Designing a minibinder against Gem-associated protein 7

The target was Gem-associated protein 7 from Caenorhabditis.

Target sequence: MSSSNEQEEQNRRAVLRARYLSFLQKAANKPATVEMCEKTKVTATIKAFQLSSDHVIVENLSTPIGVLDRAVLRSSDIVKINLENNNS

Starting binder sequence: SEEDLEEELEEIKEELIELLELIKKRSKNSDFLAEIIEAIEDGGFSYWFRFAKRFAEDEEKSDDEVVEEIKERAQ

Predicted complex (target, then binder):
């Protein structure tokens, strides 16, 4: 049996994982405003957070220069995500 | 309802901080982890979300291995 400190670490990591996965499931197919590097804001529908490549797959990406039906955003370029789902 | 997604993000952030605090108590990377924890409290989504993602992605890696991987990517 591991020490109590190792047990606490493992438990907290498991809770973190569970909350992370729950968030991904809840965020799927939600419209969002994504703040990218330095004041660039775009809107899109989040489809998936790709775990192995640090990418976020989105649809209907609206940018100042046009709308992309599907796009892949790099997580490193994202500063903030606002999930806007109230209105109407 | 509003879906409570903002609450979920805050809870993920809090759990990540608690985990990093435990690792910091025993880690040779304690100075790095102290800086990371402060940055998470002040910082933007992509910074701390990437840590949470790394810990959730592969439980086969130890916490120390995950921290080293994050440190290498930060430079």
């Amino acid at each position: 049996m591991s020490s109590s400190n190792e047990q606490e670490e493992q438990n907290r990591r498991a809770v973190l994982r569970a909350r992370y996965l729950s968030f991904l499931q809840k965020a799927a197919n939600k419209p969002a405003t994504v703040e990218m590097c330095e004041k660039t804001k775009v809107t899109a529908t989040i489809k998936a957070f790709q775990l192995s490549s640090d990418h976020v797959i989105v649809e209907n990406l609206s940018t100042p220069i046009g709308v992309l039906d599907r796009a892949v955003l790099r997580s490193s370029d994202i500063v903030k995500i606002n999930l806007e789902n109230n209105n109407s | 309802s509003e879906e409570d997604l903002e609450e979920e993000l805050e809870e993920i952030k809090e759990e990540l901080i608690e985990l990093l605090e435990l690792i910091k108590k025993r880690s040779k990377n304690s100075d790095f982890l102290a800086e990371i924890i402060e940055a998470i409290e002040d910082g933007g989504f992509s910074y701390w979300f990437r840590f949470a993602k790394r810990f959730a992605e592969d439980e086969e890696k130890s916490d120390d291995e995950v921290v080293e991987e994050i440190k290498e990517r930060a430079q």

All structures and outcomes here came from computer predictions, not from measurements of binding.

1. The changes E8D, R50Y and D63I together had a neutral predicted effect, so the starting design remained the template. Binder Asp8 kept the salt bridge to target Lys26. Binder Tyr50 and Ile63 gave up salt bridges to target Asp54 and Arg13, respectively, but packed against those same residues. Ile63 also removed a negative charge near target Glu9, so gains and losses may have cancelled.

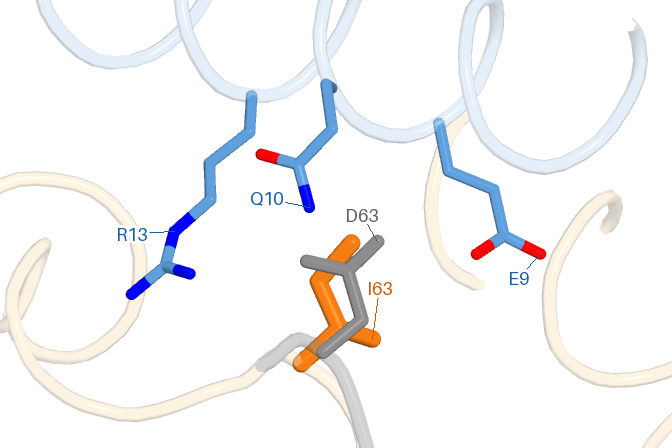
Binder change D63I, with the old side chain in gray, the new one in orange, and target Glu9, Gln10 and Arg13 in blue. These views use one predicted model apiece and draw its polar contacts as dashes; the description keeps to bonds found in a majority of the models.

2. R50Q alone made no appreciable difference to the prediction and was not kept. Binder Arg50, in helix 3, had formed a salt bridge with target Asp54, whereas glutamine only grazed target Ser75. That charge pair therefore seemed dispensable.

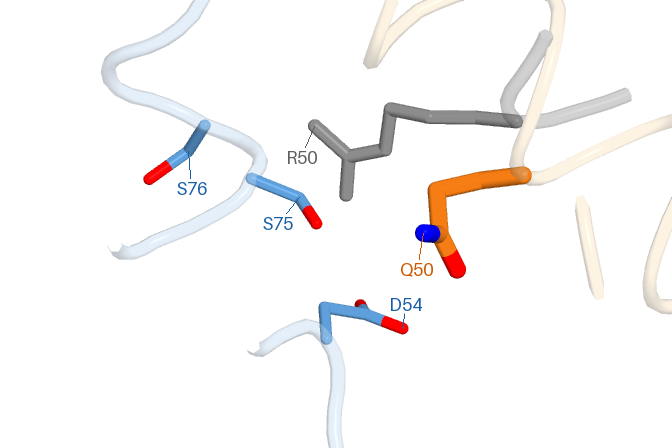
R50Q near target Asp54, Ser75 and Ser76.

3. For E3W, I12W and K61Q, the predicted effect was strongly negative. Binder Ile12, in helix 1, had nestled against target Arg19, Tyr20 and Phe23, while binder Glu3 had made little contact and Lys61 had bonded through its backbone. The variant could not be placed reliably on the target. Crowding by tryptophan at position 12 was a plausible cause, though this step did not isolate it.

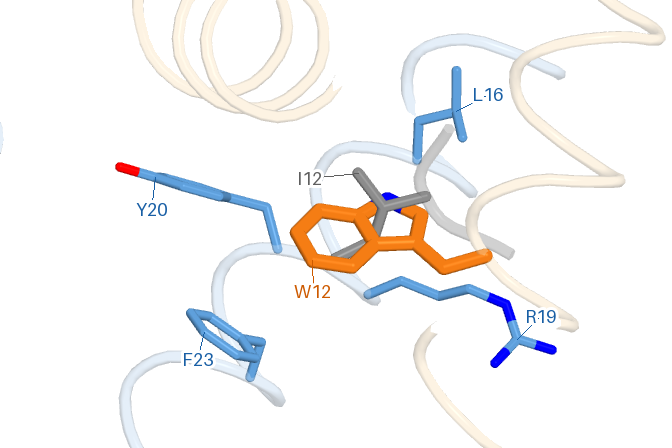
I12W with target Leu16, Arg19, Tyr20 and Phe23.

4. E6N had a positive predicted effect and entered the template. Binder Glu6, in helix 1, had lacked a stable partner on the target. Asparagine packed against target Asn82 and formed hydrogen bonds to it and to the backbone of target Leu83. An amide can donate hydrogen bonds as well as accept them, which probably suited this strand better than a carboxylate. Binder Asp4 also gained a hydrogen bond to target Asn85.

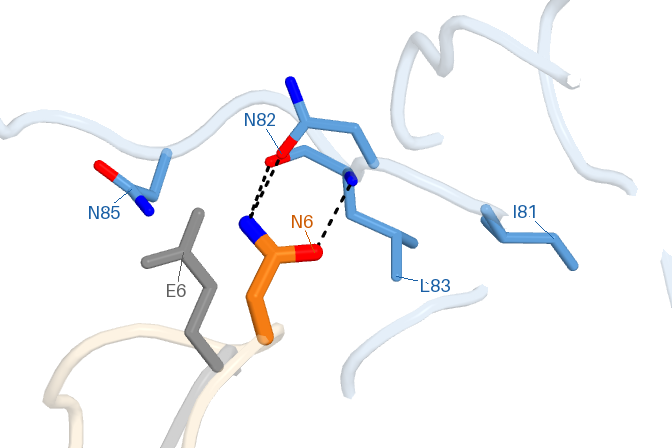
E6N beside target Asn82, Leu83 and Asn85.

5. Combining F45P, S46Q and E57Y in helix 3 gave a negative predicted effect. Binder Phe45 and Ser46 had made backbone hydrogen bonds to target Val79 and Ile78, respectively, with the phenyl ring against target Ile78 and Ile81. Their replacements hardly reached the target, and the binder shifted, although its Tyr57 lay against target Arg17, Tyr20 and Leu21. Proline lacks a backbone amide hydrogen and may have disrupted the pairing.

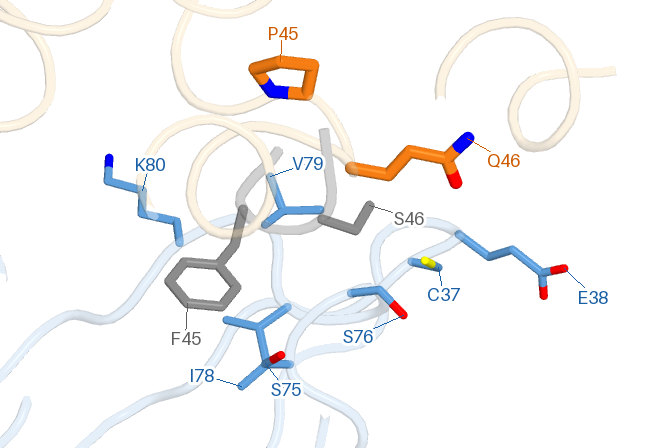
S46Q and F45P near target Ser76, Ile78 and Val79.

6. The predicted effect of R54E, F55N and D63E was strongly negative. Binder position 54 had little contact before or after. Binder Asn55 still met target Arg13 and Leu16, but offered less nonpolar surface than phenylalanine. Binder Glu63 lost the salt bridge to target Arg13 while staying near the like-charged target Glu9. Poorer packing and uncompensated repulsion may both have contributed.

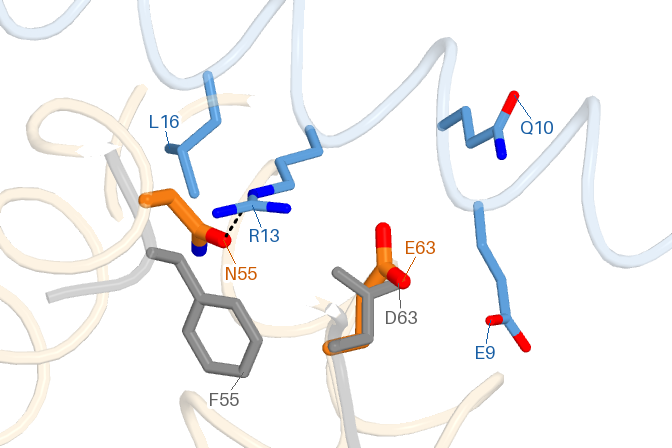
F55N and D63E with target Glu9, Arg13 and Leu16.

7. L22Y was neutral in the prediction, leaving the template unchanged. In binder helix 1, tyrosine preserved the leucine's contacts with target Glu8, Glu9 and Arg12 and also reached target Asn5. This polar patch apparently had room for a ring without rewarding it.

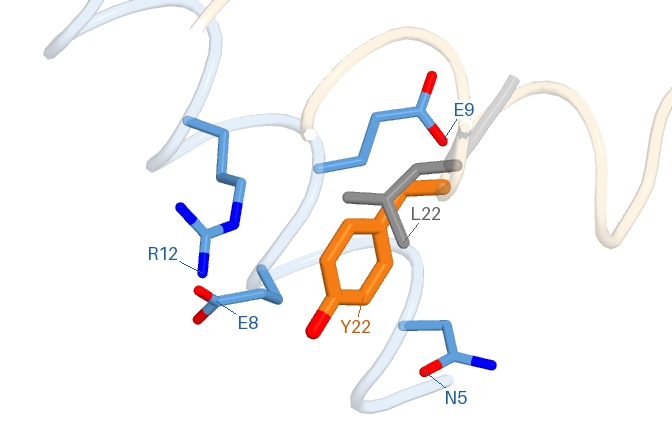
L22Y alongside target Asn5, Glu8, Glu9 and Arg12.

8. With L16Y, the predicted effect was negative. Both side chains at this helix 1 position touched target Leu16, but with tyrosine, binder Glu15, Glu18 and Leu22 lost packing against target Val15, Arg12 and Glu8, respectively. Despite new contacts elsewhere, the larger ring may have disturbed the fit between the helices.

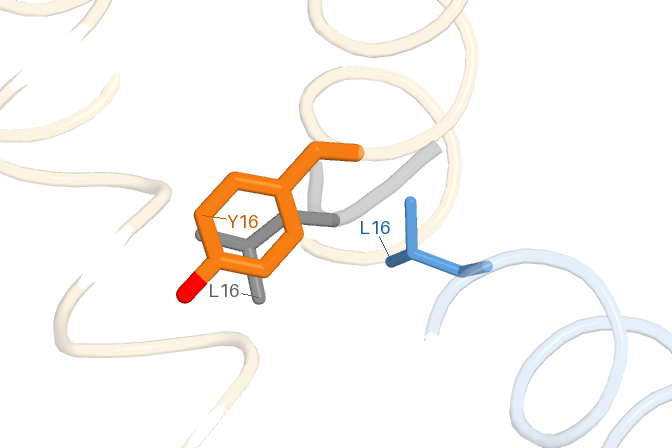
Binder change L16Y next to target Leu16.

9. D4K, L16A and F45M jointly produced a negative predicted effect. Binder Lys4 lost the hydrogen bond to target Asn85, and binder Ala16 presented less surface to target Leu16. Binder Met45 retained contact with target Ile81 but lost both the packing against target Ile78 and the backbone bond to target Val79. Any of these losses could have mattered.

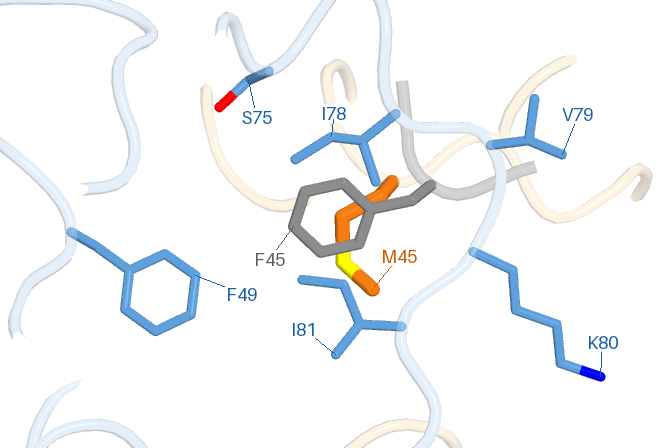
F45M among target Phe49, Ile78, Val79 and Ile81.

10. R50Q, now made on the template carrying Asn6, again had a neutral predicted effect and was set aside. Here binder Arg50 merely rested against target Asp54, and glutamine did the same, further suggesting that this position needed no positive charge.

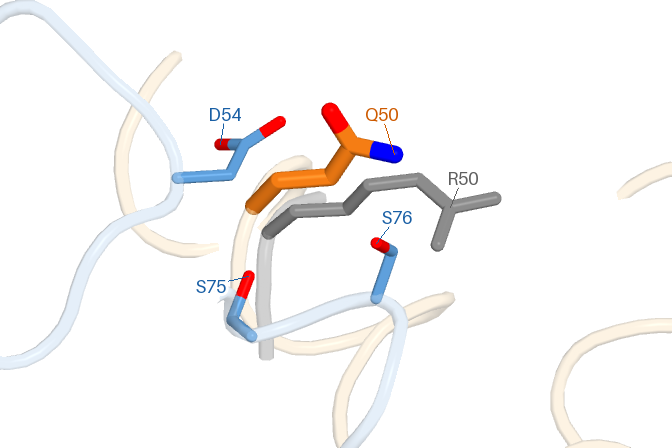
R50Q with target Asp54, Ser75 and Ser76.

11. L19M had a negative predicted effect. Binder Leu19, in helix 1, had lain against target Arg12 and Arg13, and methionine kept both contacts while adding target Leu16. The contacts did not explain the decline.

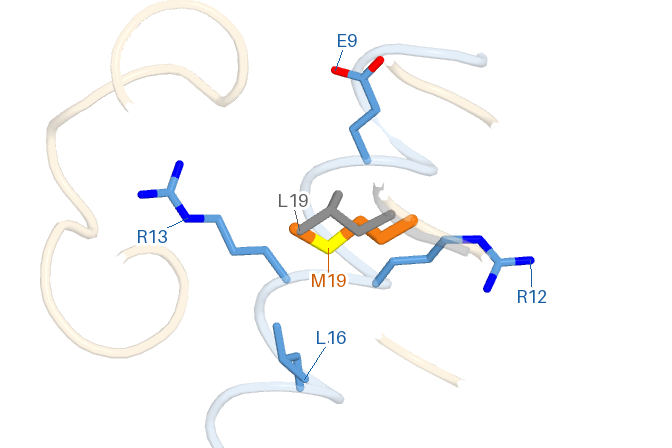
L19M near target Glu9, Arg12, Arg13 and Leu16.

12. The predicted effect of E59Y was neutral, and the template stood. In a binder loop, tyrosine maintained the packing against target Arg17 but gave up the glutamate's salt bridge. Exposed charge pairs often contribute little because water competes for both partners, which may have applied here.

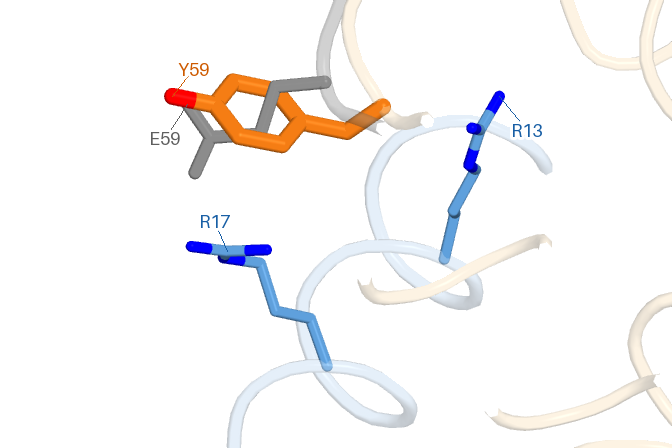
E59Y beside target Arg13 and Arg17.

13. R26H left the prediction essentially level and was not adopted. The salt bridge from binder Arg26, in helix 1, to target Glu9 became a hydrogen bond from histidine. A polar partner seemed sufficient for that carboxylate.

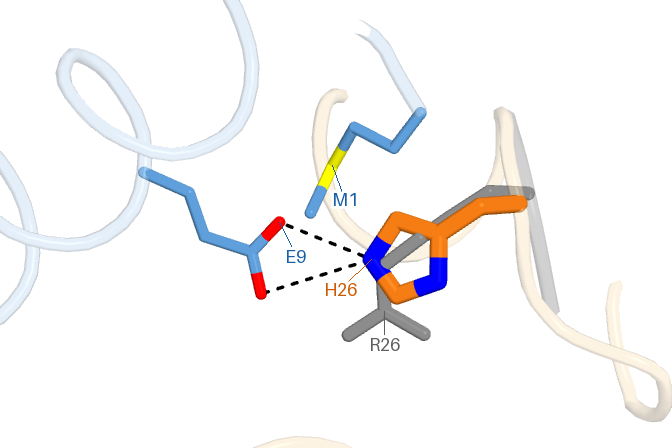
R26H with target Met1 and Glu9.

14. For A56K, the predicted effect was negative. Binder Ala56, in helix 3, had fitted against target Arg17 and Tyr20, with its backbone hydrogen-bonded to the arginine. Lysine kept only the packing against Arg17. A long, positive side chain probably fitted poorly in a close approach beside another positive charge.

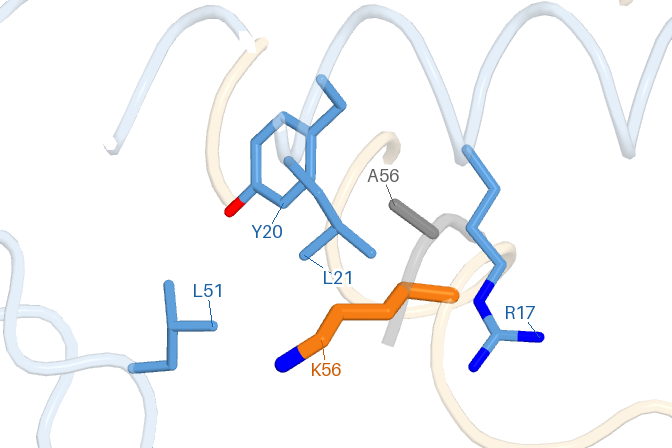
A56K among target Arg17, Tyr20, Leu21 and Leu51.

15. E57M brought a positive predicted effect and was carried forward. Binder Glu57 had touched and hydrogen-bonded to target Tyr20. Methionine gave up that bond but spanned target Tyr20, Leu21 and Leu51, a hydrophobic patch that likely suited a flexible, nonpolar chain. Nearby, binder Lys53 gained a hydrogen bond to the backbone of target Leu51 and a salt bridge to target Asp54.

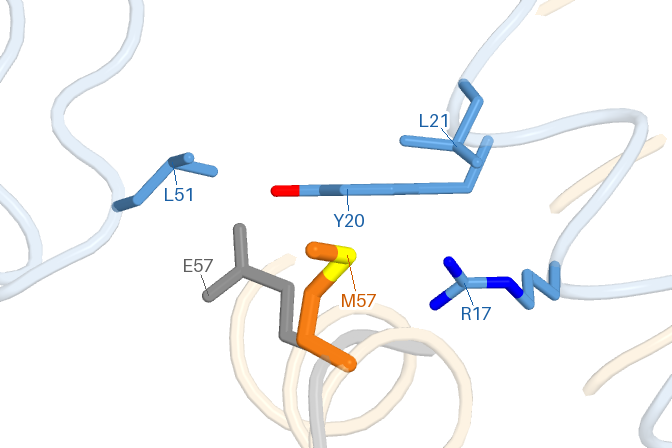
E57M near target Arg17, Tyr20, Leu21 and Leu51.

16. D63N had a neutral predicted effect and was not retained. Binder Asp63, in helix 4, had paired with target Arg13 while sitting near the negative target Glu9. Asparagine hydrogen-bonded to both, so the lost attraction and the relieved repulsion may have balanced.

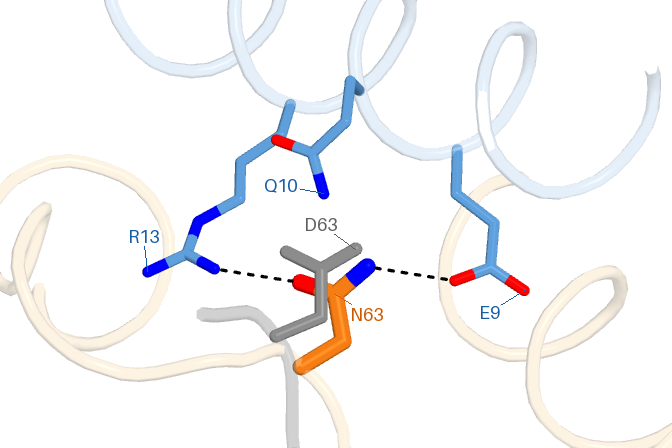
D63N beside target Glu9, Gln10 and Arg13.

17. With E59P, the predicted effect was negligible, so the template kept its glutamate. Proline in this binder loop lost both the packing and the salt bridge with target Arg17 and only brushed target Arg13. Together with step 12, this suggested that the side chain contributed little.

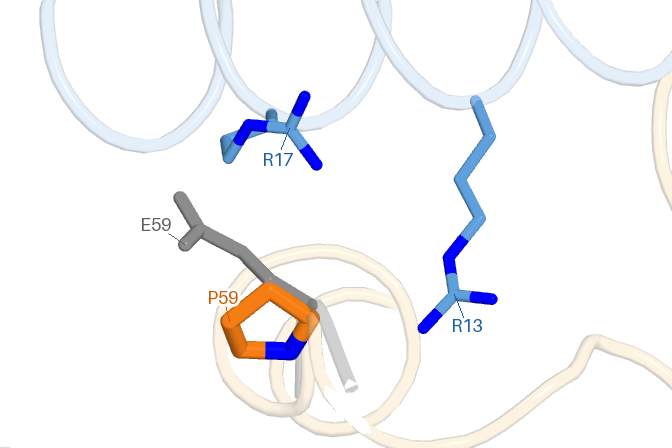
E59P with target Arg13 and Arg17.

18. L9R had a strongly negative predicted effect. Arginine still met target Phe23 from binder helix 1, as leucine had, but binder Asn6 lost its packing against target Asn82 and its bond to target Leu83, and binder Phe45 left target Ile78. Placing a charge in this hydrophobic region was probably costly and may have unsettled its neighbours.

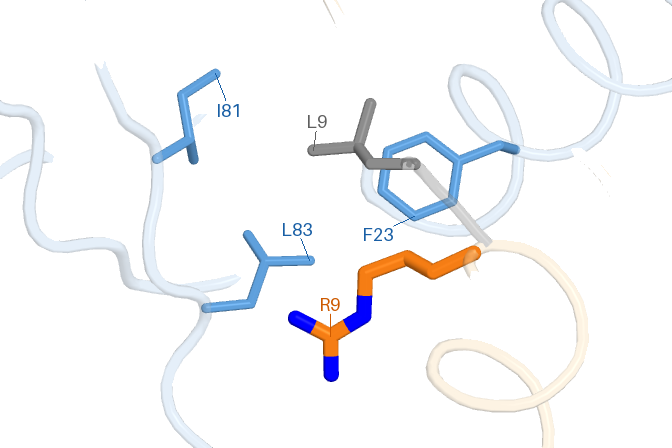
L9R among target Phe23, Ile81 and Leu83.

19. The predicted effect of E8M, S46G and D58Q was positive, and all three joined the template. Binder Met8 traded a salt bridge with target Lys26 for broader packing across target Ser22, Phe23 and Lys26. Binder Gly46 shed the serine's side-chain contacts but kept the backbone bond to target Ile78, and binder Gln58 preserved the backbone bond to target Arg13. Extra nonpolar contact at position 8 was one possible explanation, but none of the three changes was tested alone.

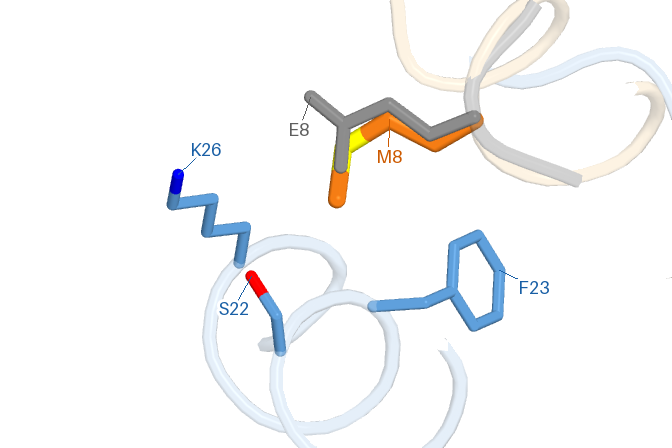
E8M alongside target Ser22, Phe23 and Lys26.

The best design carried E6N, E8M, S46G, E57M and D58Q. It was predicted to be far better than the start, with a confidently modelled interface.

Final binder sequence: SEEDLNEMLEEIKEELIELLELIKKRSKNSDFLAEIIEAIEDGGFGYWFRFAKRFAMQEEKSDDEVVEEIKERAQ

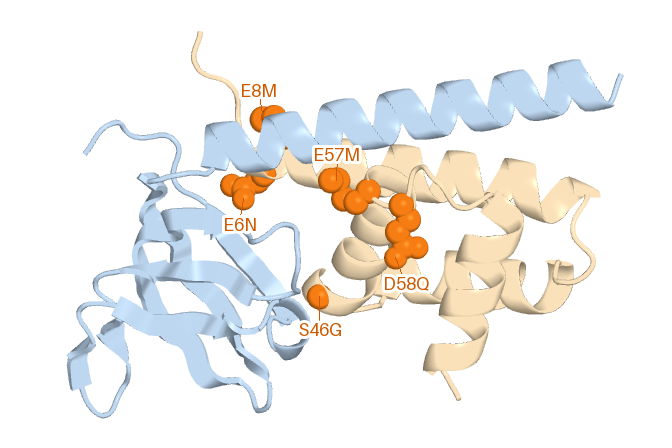
The final complex, with the target in pale blue, the binder in pale orange, and side chains that differ from the start as orange spheres.

Against this target, the predictions favored a closely fitted nonpolar core. Binder Leu5, Met8, Leu9, Ile12 and Phe49 surrounded target Phe23, while binder Ala56 and Met57 covered target Tyr20. Leucine was preferred over the alternatives tried at binder positions 9, 16 and 19, a small side chain at 56, and methionine over glutamate at 57. Along the target's C-terminal strand, the favored designs had a hydrogen-bonding amide at binder position 6, phenylalanine at 45, and intact backbone pairing through 45 and 46.

The side chains at binder positions 22, 26, 50 and 59 appeared replaceable, and position 63 tolerated uncharged residues. The predictions argued against positive charge at binder positions 9 and 56 and a large ring at 16. Less certainly, because these changes came in groups, they also disfavored tryptophan at 12, proline or methionine at 45, and asparagine at 55 combined with glutamate at 54 and 63.